# Reading the interface between a nanobody and acylphosphatase

The starting design is a 117-residue nanobody that sits against several strands and a neighbouring loop of its target, acylphosphatase. All structures and outcomes here are model predictions, not experimental results.

Target sequence: MLSRVHIFISGRVQGVFFRSFTRKTAIQLGICGWVRNLRDGRVEVLAEGEKEVLEKFIKKLQIGPEYSKVDDLDITWEDYLGVFKQFIIRY

Starting design: QLQLVESGGGLVQAGGSLRLSCTASGSTYAMGWFRQGPGKEREFVASIRWSDGATYYVDSVKGRFTISRDNAKNTLYLQMNSLKSEDTAVYYCAAALTEDSPGKYHWGKGTRVTVSS

The predicted pose of the binder on its target:
């Protein structure tokens, strides 16, 4: 089923190419949405797609890129509406 | 404040048709229909992205329901054909104002559809 997921990622996740990793992973999986750094040191993701594919995406984010350390993911599932055309990095 | 007003609900016999309308008081980025049946959680039905006209449907309504829009009237339509008792629900219009608004859509008050045998 189509779904939407809102994720906050904690740990050593800024300054380690996490946003680029996230965008590359999303493109490979056919997921649309965005990723950004937060001022409090977290990474925020909002993504839409098939629920099963979004679950694979979350597993990839739990691993992260080389030199990252993911301490926690705060995951909220939301209603799908087909908002996003692509996956972008927001600043 | 964006307002969404649904209309077109009613009582219809199985196999029949209804057309739902939802008028938005302002511009939107995407709009769609959700429904909540008796004793069930709200579920996605169909959506259309305003910028490019892309449409999405839940599998259970594909081939029976058609989402469409009239940009001049800021109005969303749902043509529901071949209605089944399982389609009985309150139908809600939803809208996103931008592509970057996490966690929140604007919702209408709903319009009731009852499909009888």
């Amino acid at each position: 089923m189509l779904s939407r997921v809102h994720i906050f990622i904690s740990g050593r996740v800024q300054g380690v190419f996490f946003r680029s990793f996230t965008r590359k992973t999303a493109i490979q999986l056919g997921i649309c949405g965005w990723v950004r750094n937060l001022r409090d040191g977290r990474v925020e993701v909002l993504a839409e797609g098939e629920k099963e594919v979004l679950e694979k995406f979350i597993k990839k984010l739990q691993i992260g890129p080389e030199y990252s350390k993911v301490d926690d993911l705060d995951i909220t599932w939301e209603d799908y509406l087909g908002v996003f055309k692509q996956f972008i990095i927001r600043y | 404040q964006l307002q969404l007003v649904e209309s077109g609900g009613g009582l219809v016999q199985a196999g029949g048709s209804l057309r739902l309308s939802c008028t938005a008081s302002g511009s939107t980025y995407a709009m769609g229909w959700f429904r909540q049946g008796p004793g069930k959680e709200r579920e996605f039905v169909a959506s259309i992205r305003w910028s490019d006209g892309a449409t999405y449907y839940v599998d259970s309504v594909k081939g029976r329901f058609t989402i469409s829009r009239d940009n001049a009237k800021n109005t969303l339509y749902l043509q529901m054909n071949s209605l089944k008792s399982e389609d009985t629900a309150v139908y809600y219009c939803a809208a996103a104002l931008t592509e970057d608004s996490p966690g929140k859509y604007h919702w209408g008050k709903g319009t009731r559809v009852t499909v009888s045998s």

Residues are numbered sequentially along each chain, without an antibody numbering scheme.

Much of the interface surrounds the target loop from D79 to K85. Binder A30, F34, S47 and Y105 gather around target L81, while binder F44 and Y56 rest against target Y80. Binder R42 forms a salt bridge with target D79, and binder S47, R49 and Y105 hydrogen-bond to the loop's backbone. On the strands, binder residues 100 to 103 meet target R4, W34, E78 and R90.

Each variant is built on the running best, initially this design, and compared with it.

## Y105L

The predicted result for Y105L is a loss of binding relative to the running best. Binder Y105 lies against target R4, D79 and L81, hydrogen-bonding to R4 and the backbone of D79. Leucine is hydrophobic but has no ring or polar group, so it cannot make those bonds. The variant has no reliable placement on the target, and tyrosine stays.

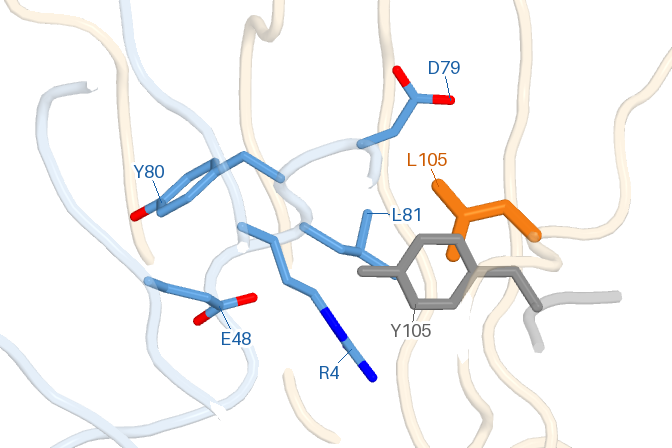
Y105L near target R4, D79 and L81, with the old side chain in gray, the new one in orange and target residues in blue. Each close-up shows one of several predicted models, with close polar atoms joined by dashes; the text counts only contacts that most of the models share.

## Y105V

With Y105V, predicted binding deteriorates sharply. Valine is much shorter than tyrosine and probably cannot span the space between target R4, D79 and L81, nor can its side chain hydrogen-bond. The modelled complex is too uncertain to show new contacts, and the change is dropped.

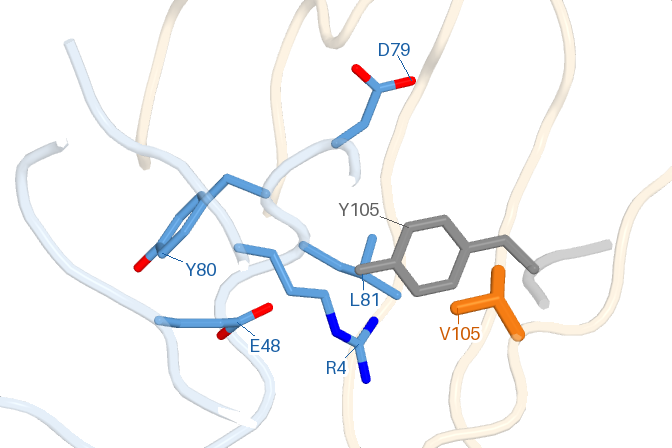
Y105V with target R4, D79 and L81.

## Y105I

Y105I is thought to leave the binder far less able to bind the target. Isoleucine is larger than valine, but it too branches next to the backbone and offers no polar partner for target R4 or D79. No dependable pose emerges. Hydrophobic bulk alone seems a poor substitute for tyrosine, which is retained.

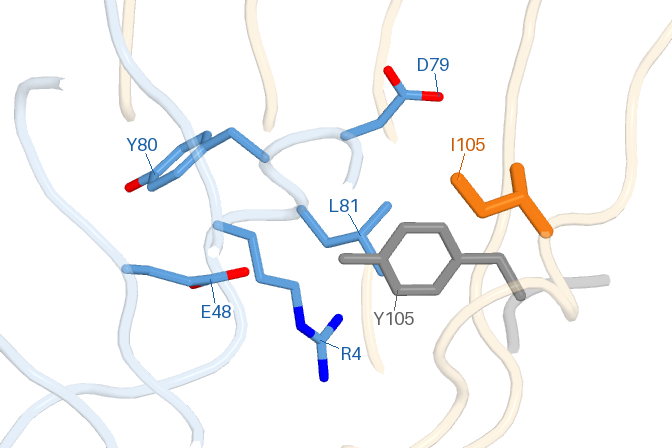
Y105I beside target R4, D79 and L81.

## T98S

T98S is expected to leave binding about as it is. Binder T98 only grazes target V83, as does serine, so the lost methyl group probably contributes little. A backbone hydrogen bond appears between binder E99 and target W34 without a clear benefit. The running best keeps threonine.

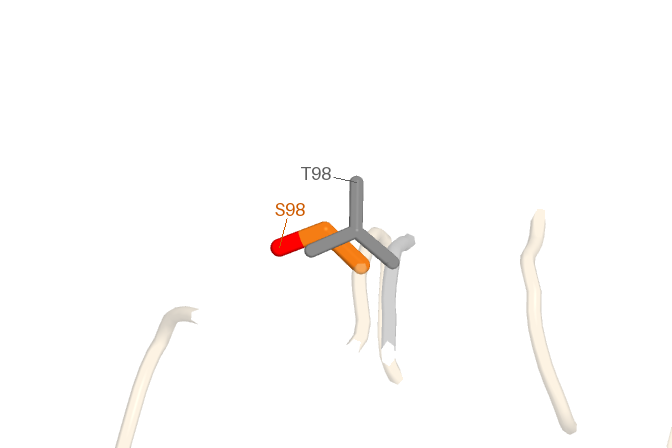
T98S, with no target residue close enough to be drawn.

## R49L

For R49L, the computed result is a large loss of binding. Binder R49 hydrogen-bonds to the backbone of target G82 and F84 while lying along V83 and K85. Arginine suits an exposed loop because its long side chain ends in several donors for backbone carbonyls. Leucine lacks both the reach and the donors, which may explain why this variant cannot be placed with confidence. Arginine stays.

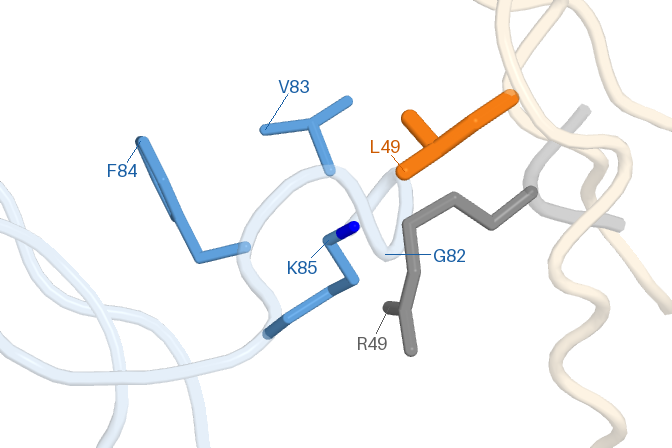
R49L beside target G82, V83, F84 and K85.

## Y105M

Modelled binding falls steeply with Y105M. Methionine is long and flexible, but it reproduces neither tyrosine's flat face nor its ability to donate a hydrogen bond to the backbone of target D79. The pose is uncertain, so it is only an inference that reach and flexibility are not enough here. The change is discarded.

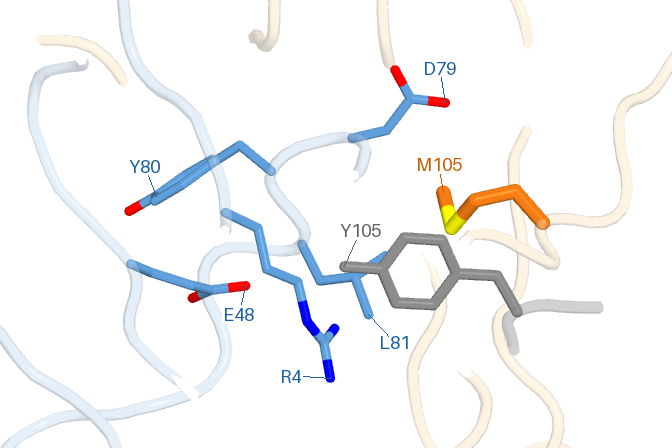
Y105M near target R4, D79 and L81.

## D52N

D52N is predicted to leave the binder much less able to bind. Binder D52 makes only marginal contact with target K85, and the variant has no trustworthy pose, so the contacts do not explain so large an effect. Asparagine keeps the size but removes the negative charge, and attraction to the lysine may be what is lost. Aspartate stays.

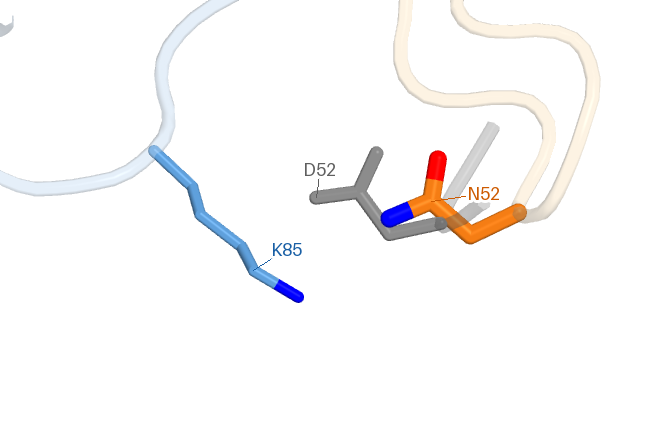
D52N beside target K85.

## A94I

A94I is expected to weaken binding. Binder A94 just brushes target L81, which other binder side chains already surround. Isoleucine may crowd that space or disturb its own neighbours, although the modelled placement is too doubtful to tell. A light contact need not mean there is room to fill, and alanine is kept.

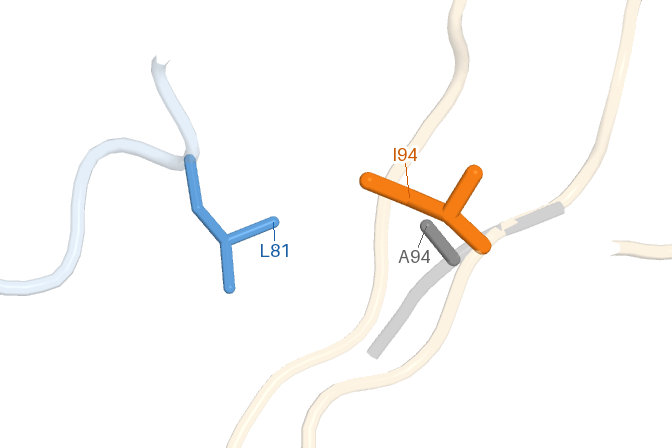
A94I next to target L81.

## G103D

The prediction for G103D is a large loss relative to the running best. Binder G103 hydrogen-bonds through its backbone to target E78. Aspartate would bring a negative charge close to that glutamate and restrict a backbone that glycine leaves flexible. Either could hurt, and with no reliable structure for the variant, the cause stays open. Glycine remains.

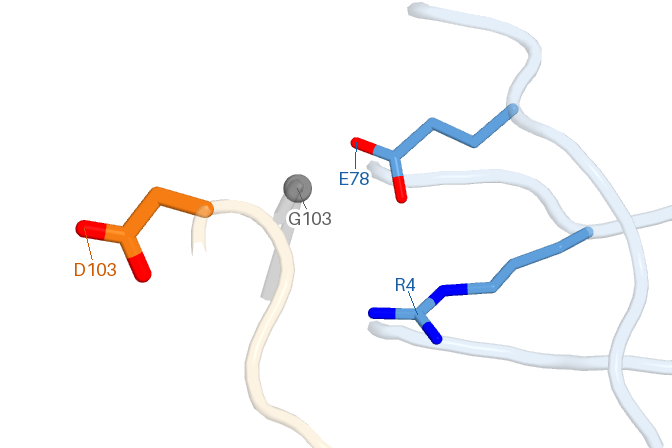
G103D, laid onto the earlier design's pose, with target R4 and E78.

## D100Y

With D100Y, predicted binding improves. Binder D100 touches target R90 and forms a salt bridge with it, whereas tyrosine keeps the contact without the charge pairing. An aromatic ring can lie favorably against arginine, and an exposed salt bridge often yields little because both partners must shed water. That trade may explain the gain. D100Y is carried forward in the new running best.

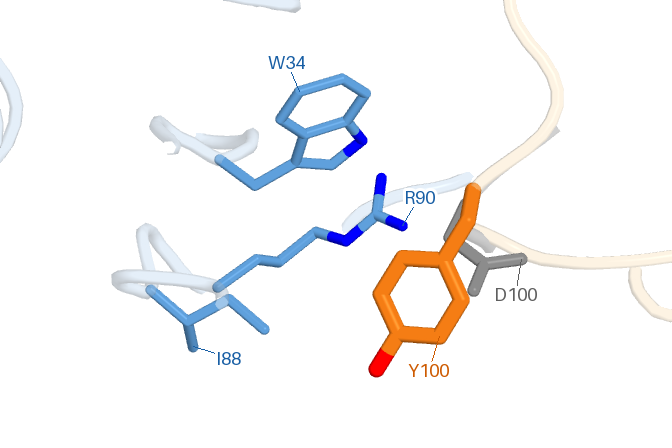
D100Y with target W34, I88 and R90.

## Y56T

Y56T is thought to leave the binder better able to bind the target. Binder Y56 rests against target Y80 and G82. Threonine gives up G82 but still touches Y80 and adds a hydrogen bond to it. A short side chain with a well-placed hydroxyl appears to suit this spot better than a large ring. The running best now carries D100Y+Y56T.

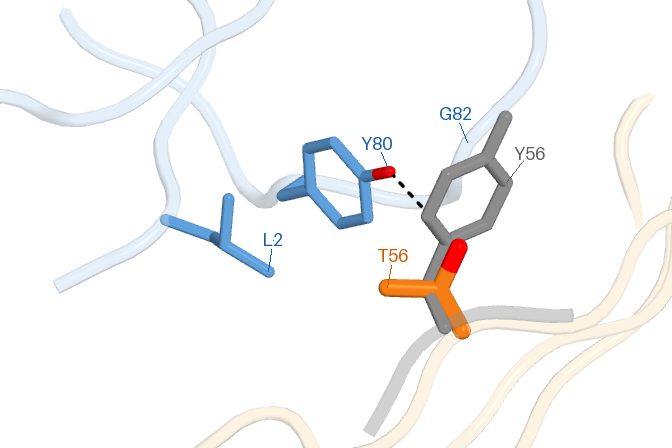
Y56T near target L2, Y80 and G82.

## Y105H

Y105H is expected to improve binding. Histidine preserves the hydrogen bond to the backbone of target D79 and the packing against D79 and L81. It loses tyrosine's interactions with target R4, and binder F34 loses contact with target L81.

Unlike the nonpolar replacements, histidine shares tyrosine's combination of a flat ring and a hydrogen-bond donor, which probably matters more than reaching R4. The contacts do not explain why it surpasses tyrosine. The running best becomes D100Y+Y56T+Y105H.

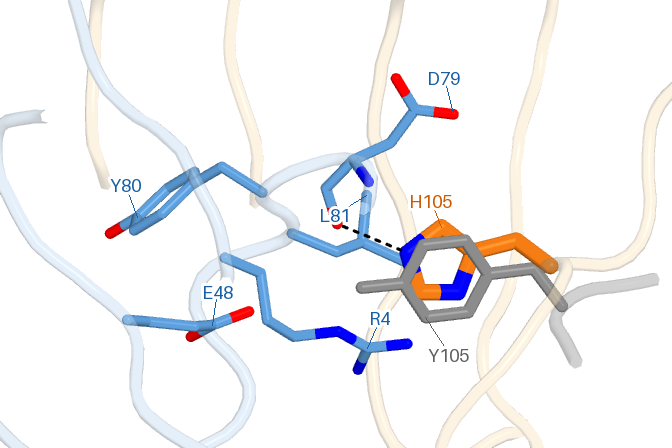
Y105H among target R4, D79 and L81.

## Y29F

For Y29F, computed binding is about level with the running best. Both rings sit against target V83, suggesting that this hydrophobic contact has little use for the tyrosine hydroxyl. The change is not carried forward.

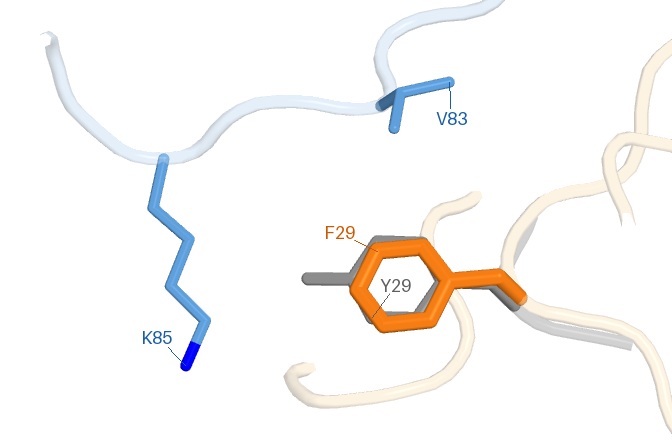
Y29F beside target V83 and K85.

## P102Y

Predicted binding deteriorates with P102Y. Binder P102, which touches target W34 in the starting design, lies against target H6 and L46 in the running best. Tyrosine keeps both and adds W34, but the backbone hydrogen bond between binder Y100 and target W34 disappears. Compact, rigid proline may hold the binder loop in a shape worth more than the extra contact. Proline stays.

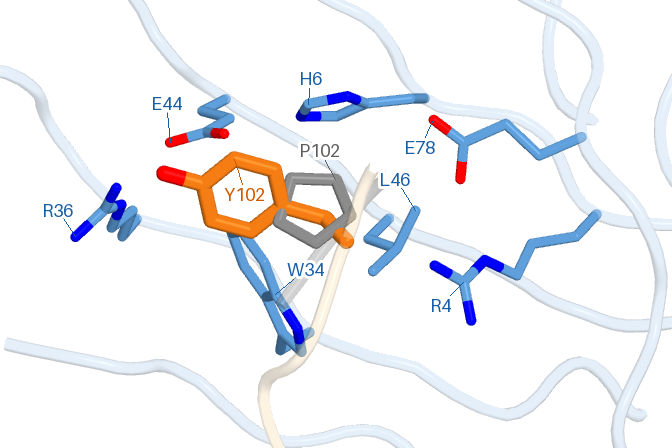
P102Y with target H6, W34, L46 and their neighbours.

## H105L

H105L is modelled as leaving the binder far less able to bind. Leucine still touches target D79 and L81, but the hydrogen bond to the D79 backbone is gone and the binder shifts on the target. Binder F34 and F44 gain contact with target L81 as binder A30 loses it. Binder R49 trades its bonds to the backbone of target G82 and F84 for a bond to that of V83.

A hydrogen-bonding ring at binder position 105 thus seems to help align the wider interface along the target loop. Histidine is retained.

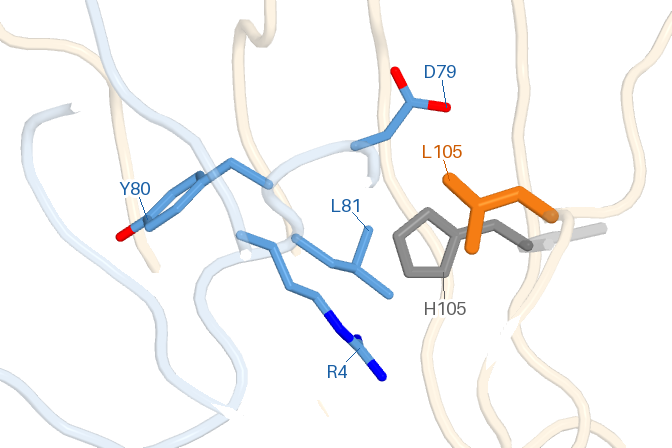
H105L with target R4, D79, Y80 and L81.

## Y100F

Y100F is expected to leave binding essentially unchanged. Phenylalanine keeps both the contact with target R90 and the hydrogen bond to target W34, which comes from the binder's backbone. This suggests that the benefit over aspartate does not depend on tyrosine's hydroxyl. The running best keeps Y100.

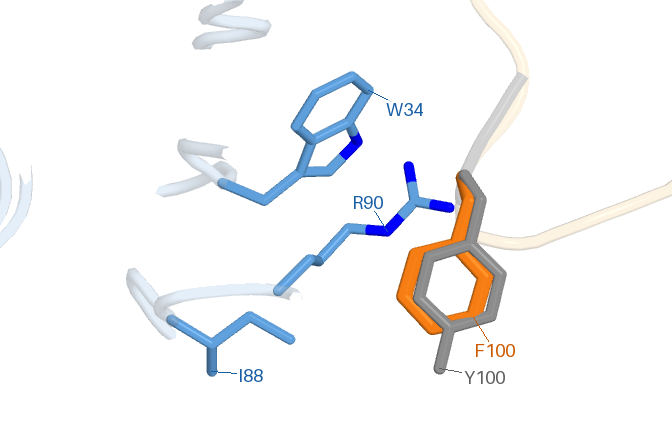
Y100F near target W34, I88 and R90.

## The resulting design

The overall best is Y56T+D100Y+Y105H, which is predicted to bind far better than the starting design and has a confidently modelled interface.

Final sequence: QLQLVESGGGLVQAGGSLRLSCTASGSTYAMGWFRQGPGKEREFVASIRWSDGATTYVDSVKGRFTISRDNAKNTLYLQMNSLKSEDTAVYYCAAALTEYSPGKHHWGKGTRVTVSS

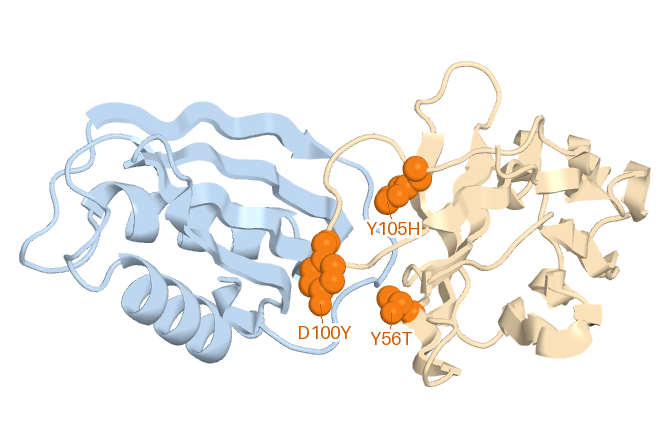
The whole final complex, with the target in pale blue, the binder in pale orange and the changed side chains T56, Y100 and H105 as orange spheres.

## What this target wants from a binder

The predictions favor a binder that hydrogen-bonds to the backbone of the target's D79 to K85 loop while enclosing L81. Binder position 105 does best with a ring that can donate a hydrogen bond, histidine ahead of tyrosine, and position 49 with the long, polar arginine. They also favor threonine at 56, facing target Y80, and aspartate at 52, near target K85. Binder R42 and S47 make the same polar contacts in the starting and final designs, though neither is tested by a change.

Against the strands, the predictions favor an aromatic ring at binder position 100 for target R90, with proline at 102 and glycine at 103. The ring hydroxyls at 29 and 100 and the methyl group at 98 appear optional.

The binder changes they argue against are nonpolar, nonaromatic side chains at 105, leucine at 49, neutral asparagine at 52, aspartate at 103, and added bulk at 94 or 102.